Client: The target is bacterial aspartate 1-decarboxylase: MLRNFLRSKIHGAVVTEANTAYVGSLAIDEDLMDLAGIQENEVVHIANVSNGERLTTYAIRAPRGSRVICANGAAAHRVSVGDKIIIFVFGWYDEREAAQHHPALVFVDRENKATHRPLREDHAQTAEEIATAEELIFLS

The starting nanobody, numbered sequentially, is: DVQLQESGGGLVQAGGSLRLSCAASGSLSKFYLVGWWRQAPGKEREFVARIARSGKTFLADSVKGRFTISIDSAENTLALQMNRLKPEDTAVYYCFAQSNRRYWGQGTQVTVSS

Predicted starting complex, target first:
Amino acid sequence: MLRNFLRSKIHGAVVTEANTAYVGSLAIDEDLMDLAGIQENEVVHIANVSNGERLTTYAIRAPRGSRVICANGAAAHRVSVGDKIIIFVFGWYDEREAAQHHPALVFVDRENKATHRPLREDHAQTAEEIATAEELIFLS
Amino acid sequence: DVQLQESGGGLVQAGGSLRLSCAASGSLSKFYLVGWWRQAPGKEREFVARIARSGKTFLADSVKGRFTISIDSAENTLALQMNRLKPEDTAVYYCFAQSNRRYWGQGTQVTVSS
């Protein structure tokens, strides 16, 4: 039996552009996509920490190192430049895979650079951030 | 379809300056992402600078304080002013623009001699 589990997330990404005139997507710096294991055209879920909006779209690559997070098309109606978002991807796992699965958790600073440590040097804060992201997804 | 053409590359001594320009066949205001990337021999292409539609600029840490990116709306060109050049800045510099599609220029060579 396949069950749906969190595969990875990018936490604290700052929206750099929002453009209603283009085909719907979320453009993500390729460095962040690599760290999160997100491929181009994969379905991504967005929770907007700044305004409480939630949406689903698909990922496209932005050039590596650009630090771009850009909402295109209909997605751009749910975000504003400067908003803080969480980007989630889920996967379907059998019980064996799920028992061994550890989600990829990518935390970024306010310039959309991946950090080697949590923004706060506290084990409990990492757990709190995970729980908050899961709560936002399930409440949507 | 949009075409991007870089110019202004060349050979310069360390400490010198160069100004790169990128002309677009369509309005640059139509793109949500415009910027410069570079690729040194044997290395992967790396980010240099970009400018958002708001006018906010973003620069790689290695070039902050030395490089400036700008758009001339009247001339429809993207510019990169490169000051205090170092040998490590030697690379092919590519103009990039993105909307629904990604567009790369052909590149212009910058060589910084010691």

Consultant: All structures and binding outcomes here are computed predictions, not measurements.

Client: The first trial is F31I/R50I. Binder F31 grazes target Y22, while binder R50 hydrogen-bonds to the target's S66 backbone and lies against S66 and V68. What happens?

Consultant: It ranks far lower than the start, our reference, with no reliable placement. Isoleucine cannot supply arginine's hydrogen bond, though either replacement could be responsible.

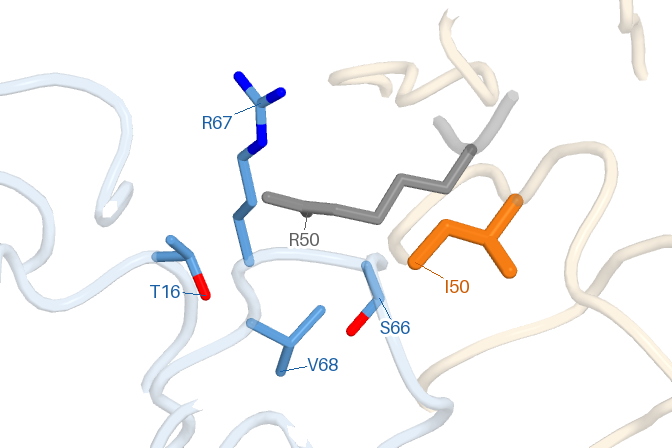
R50I near target S66 and V68, with the old side chain gray, the new one orange and target residues blue. Each close-up shows one of several predicted models, with close polar atoms joined by dashes; some don't hold up in repeat predictions, and the text doesn't count them.

Client: Back on the start, what about A52Y/Q98E? Binder A52 brushes target E17, and binder Q98 hydrogen-bonds to the target's R61 backbone.

Consultant: This ranks far lower, and its binding position is uncertain. Tyrosine may crowd the site, or glutamate may bring an unwelcome charge.

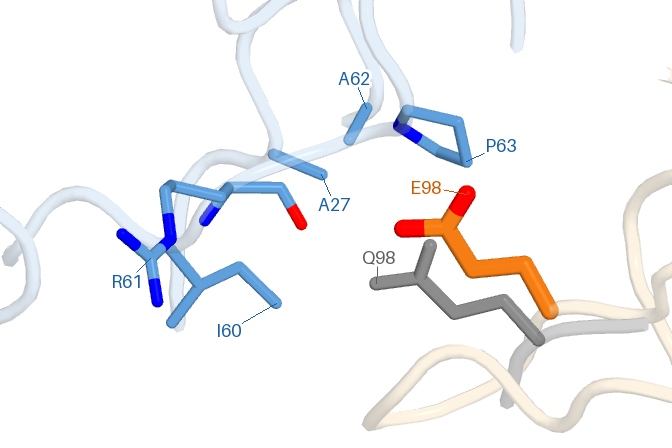
Q98E near target I60, R61 and A62, with the variant laid onto the earlier design's pose.

Client: And R53Q/F96K/N100V? Binder R53 makes a backbone hydrogen bond with target E17, F96 rests on target P63, and N100 touches target V23 and bonds to its backbone.

Consultant: The variant ranks far lower, without a dependable pose. Losing a ring against proline or a hydrogen-bonding amide could each be costly.

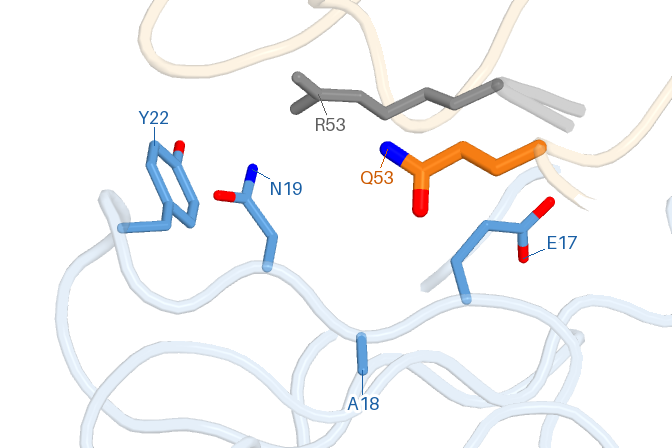
R53Q near target E17, N19 and Y22.

Client: How does Y32W fare? This CDR1 tyrosine sits against target E17, Y22, A27 and C70.

Consultant: It ranks far higher and becomes the reference. Tryptophan keeps target Y22, A27 and C70, exchanging E17 for V68. Its larger ring probably covers this mostly nonpolar patch more fully.

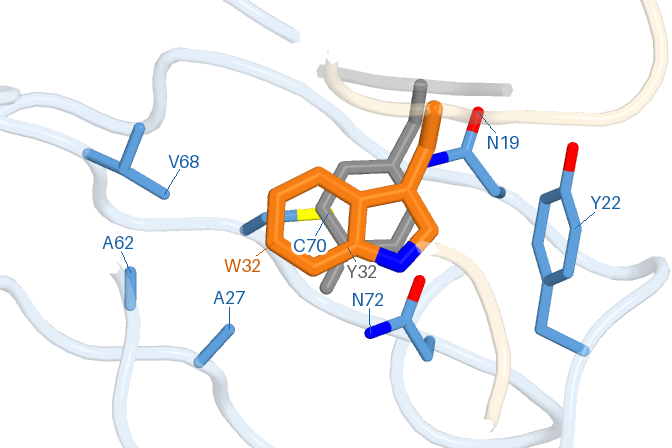
Y32W among target Y22, A27, V68 and C70.

Client: Next is A52G/Q98M. Binder A52 now rests against target E17, and Q98, in CDR3, still bonds to the target's R61 backbone.

Consultant: The pair ranks higher, so both carry forward. Binder M98 trades the hydrogen bond for contact with target I60 and A62, G52 only skims E17, and binder F58 gains target R67 and E111. Methionine plausibly suits its greasy neighbors, but its contribution is not isolated.

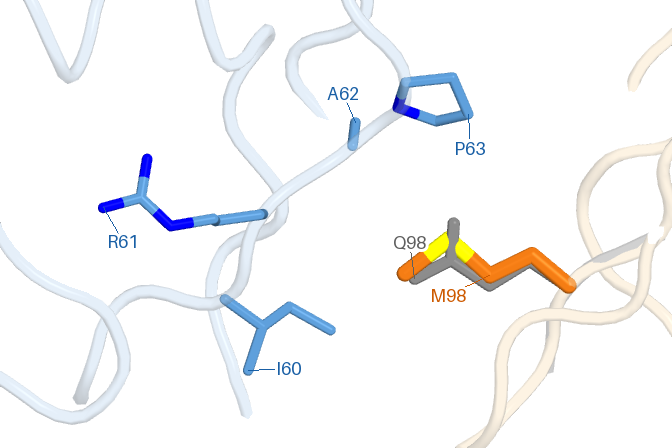
Q98M beside target I60, R61 and A62.

Client: What about F58H/F96G? Binder F58 lies against target R67 and E111, and F96 against target P63.

Consultant: That ranks far lower. Binder H58 keeps only R67, and G96 has no lasting contact. Despite a new salt bridge from binder D61 to target R67, binder W32 loses target V68, and binder W37 loses target R64 and S66. Removing the ring at 96 may loosen the surrounding interface.

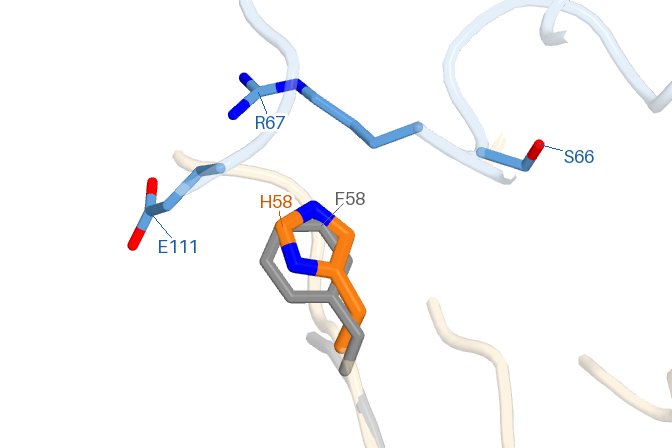
F58H near target R67 and E111.

Client: And R53K alone? In the reference, this CDR2 arginine has a backbone hydrogen bond with target E17, and both touches and hydrogen-bonds to target Y22.

Consultant: The ranking is essentially unchanged, so the reference stays. Lysine preserves all these contacts, suggesting either long, positive side chain serves.

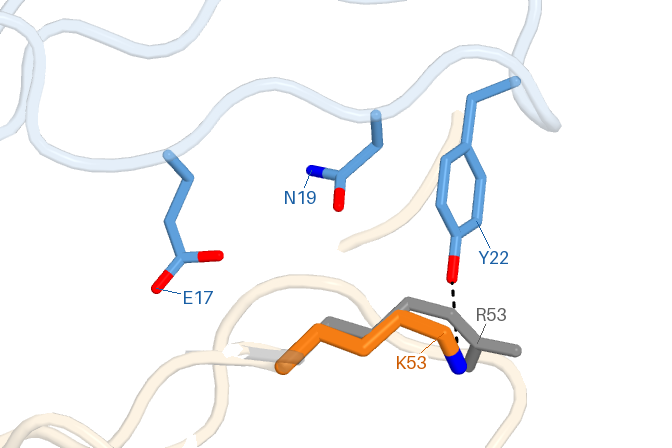
R53K near target E17 and Y22.

Client: Then G52L/R53K/F58L, all in CDR2? Binder G52 skims target E17, R53 engages E17 and Y22, and F58 meets R67 and E111.

Consultant: Together they rank higher and form the new reference. Binder L52 reaches target T16 and E17, K53 keeps only its Y22 hydrogen bond, and L58 keeps R67. Binder R50 loses target V68. Target E111 loses its salt bridge with binder K64, but also an unfavorable approach from binder D61. Since R53K alone is neutral, the leucines are likelier contributors, perhaps through L52 filling space.

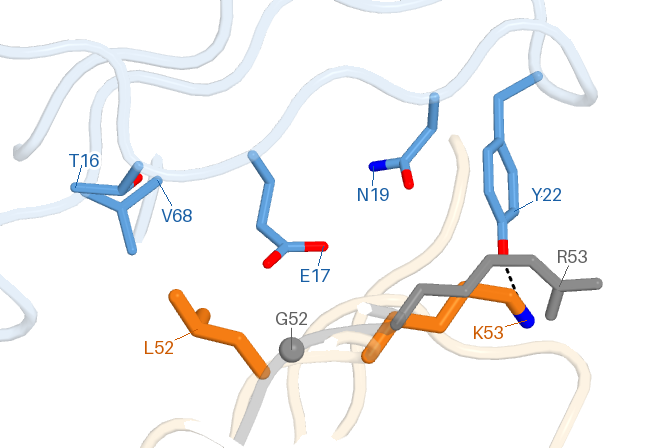
R53K and G52L near target T16, E17 and Y22.

Client: How about R50K/L52N/L58Y? Binder R50 touches target S66 and bonds to its backbone, L52 covers T16 and E17, and L58 meets R67.

Consultant: It ranks lower. Binder K50 keeps only the hydrogen bond, N52 bonds to target E17 but loses T16, and Y58 finds no stable partner. Binder S54 loses its hydrogen bond to E17, and binder F47 leaves target S66. Fresh contacts with target N19 and P63 apparently fail to compensate.

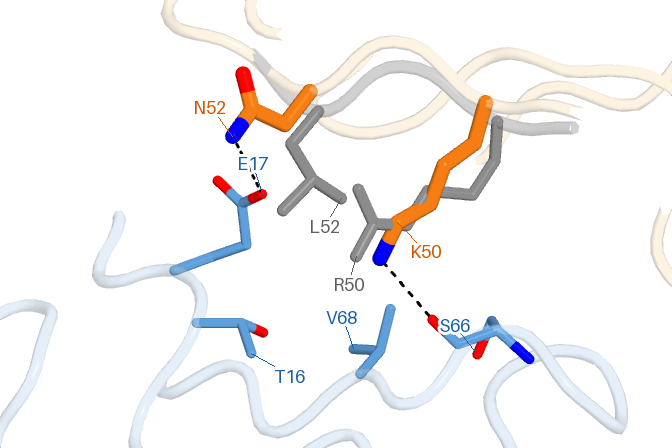
L52N and R50K near target T16, E17 and S66.

Client: What does F31L do? That CDR1 phenylalanine only grazes target Y22.

Consultant: It ranks far lower. Leucine grazes Y22 too, so direct contact does not explain the drop. Binder L52 loses target T16 and binder S54 loses a hydrogen bond to target E17, hinting that F31 supports the loops' shape.

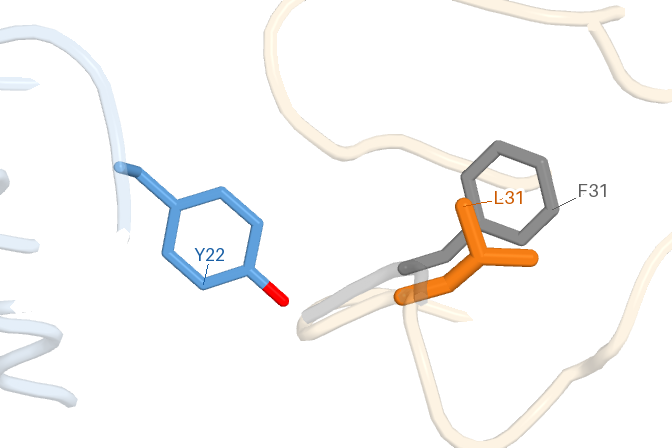
F31L beside target Y22.

Client: And K30D/V34L? Binder K30 makes a backbone hydrogen bond with target Y22, while V34 has no persistent target contact.

Consultant: They rank about level with the reference, which stays. Binder D30 keeps the bond and L34 remains off the interface. A backbone interaction would plausibly survive reversing the charge.

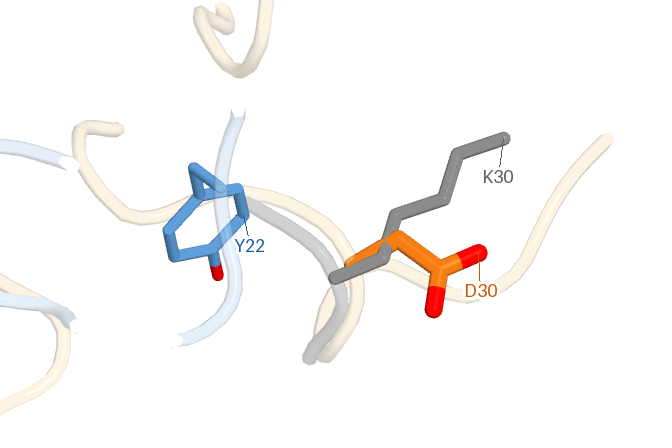
K30D beside target Y22.

Client: Next, W32F/L52A/R102G. Binder W32 covers target Y22, A27, V68 and C70, and L52 covers T16 and E17. Binder R102 forms a salt bridge with target E40, touches R61 and bonds to its backbone.

Consultant: This combination ranks far lower. Binder F32 gains a backbone bond with target Y22 but loses V68, A52 loses T16, and G102 disengages. Binder N100 also releases target V23. The smaller side chains probably leave too much surface uncovered.

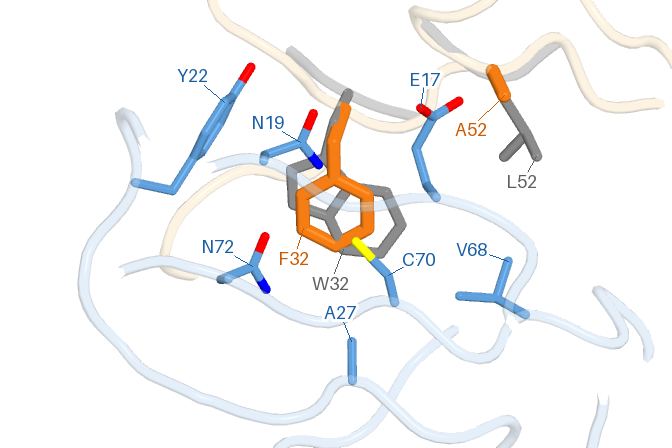
W32F and L52A near target E17, Y22, V68 and C70.

Client: What of S99G/R102S in CDR3? Binder S99 rests against target Y22, and R102 engages target E40 and R61.

Consultant: The ranking hardly moves, and the reference stays. Binder G99 just brushes Y22, S102 has no lasting contact, and M98 loses target A62. The salt bridge thus appears dispensable, perhaps because water competes for it. That points to positions 32 and 52 in the previous trial, although glycine at 102 could behave differently from serine.

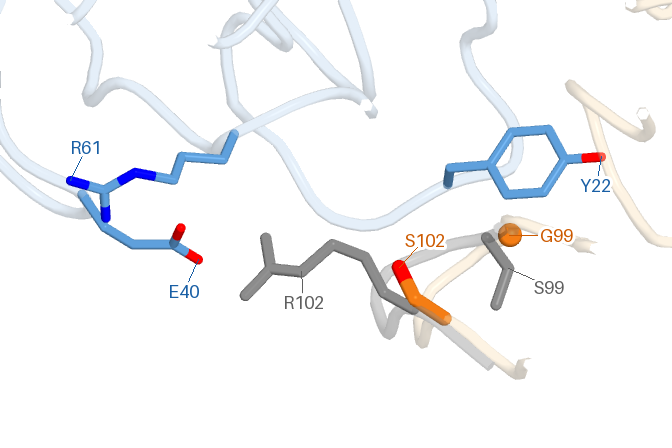
R102S and S99G near target Y22, E40 and R61.

Client: And L33W/R50S/R102W? Binder L33 sits against target P63 and V68, R50 holds S66, and R102 engages E40 and R61.

Consultant: It ranks far lower, with no trustworthy arrangement predicted. Tryptophan may overcrowd position 33, or serine may fall short of target S66.

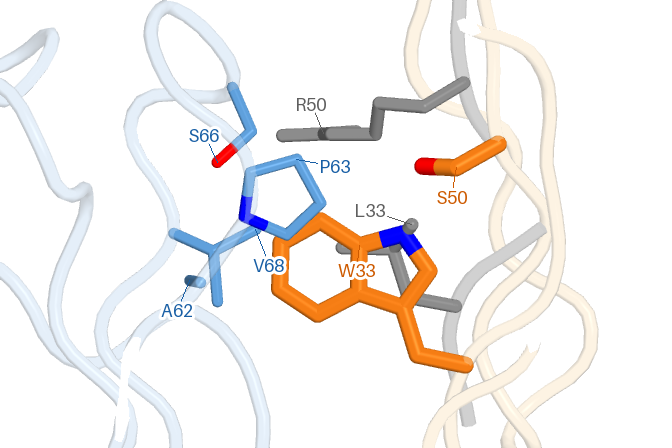
L33W and R50S near target P63, S66 and V68.

Client: How does L33Y/L52G do? Those binder leucines meet target P63 and V68, and target T16 and E17, respectively.

Consultant: The pair ranks far lower. Binder Y33 keeps only V68, and G52 scarcely reaches E17. Binder W32 shifts from target A27 and V68 toward N19, I60 and N72, while R50 loses its close fit against S66. An earlier reference tolerates G52, so I suspect the bulky tyrosine displaces its neighbor.

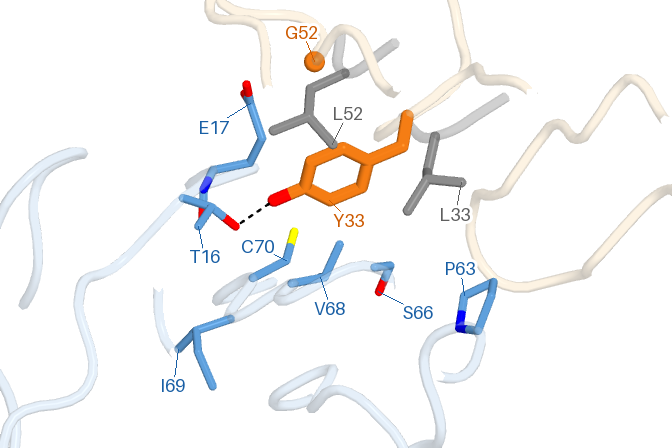
L33Y and L52G near target E17, P63 and V68.

Client: Which design is best overall?

Consultant: The one carrying Y32W/A52L/R53K/F58L/Q98M, which ranks far higher than the start and has a confidently predicted interface: DVQLQESGGGLVQAGGSLRLSCAASGSLSKFWLVGWWRQAPGKEREFVARILKSGKTLLADSVKGRFTISIDSAENTLALQMNRLKPEDTAVYYCFAMSNRRYWGQGTQVTVSS

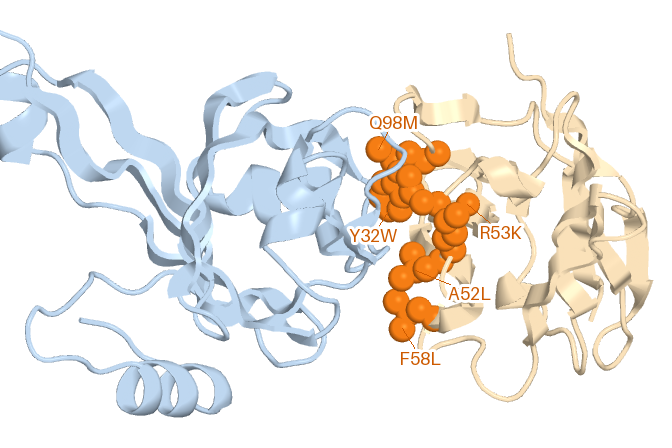
The final complex, target pale blue and binder pale orange, with side chains that differ from the start as orange spheres.

Client: What does this target want from a binder?

Consultant: Above all, the predictions favor tryptophan at binder position 32, against target Y22, A27, V68 and C70, and keeping binder F31, the other preference shown by a single replacement.

Combined replacements suggest nonpolar side chains elsewhere: binder L33 and F96 at target P63, M98 at I60, L52 at T16 and E17, and L58 at R67. They also favor keeping binder R50 at target S66. Binder W37 and F47 against the target's P63–S66 loop, and binder N100 at target V23, contribute contacts that no trial isolates.

Binder position 53 accepts arginine or lysine, and 30, 34, 99 and 102 tolerate some change. The predictions argue against aliphatic replacements at 31 and, more tentatively, against shrinking 32, large rings at 33, or giving up R50 or F96.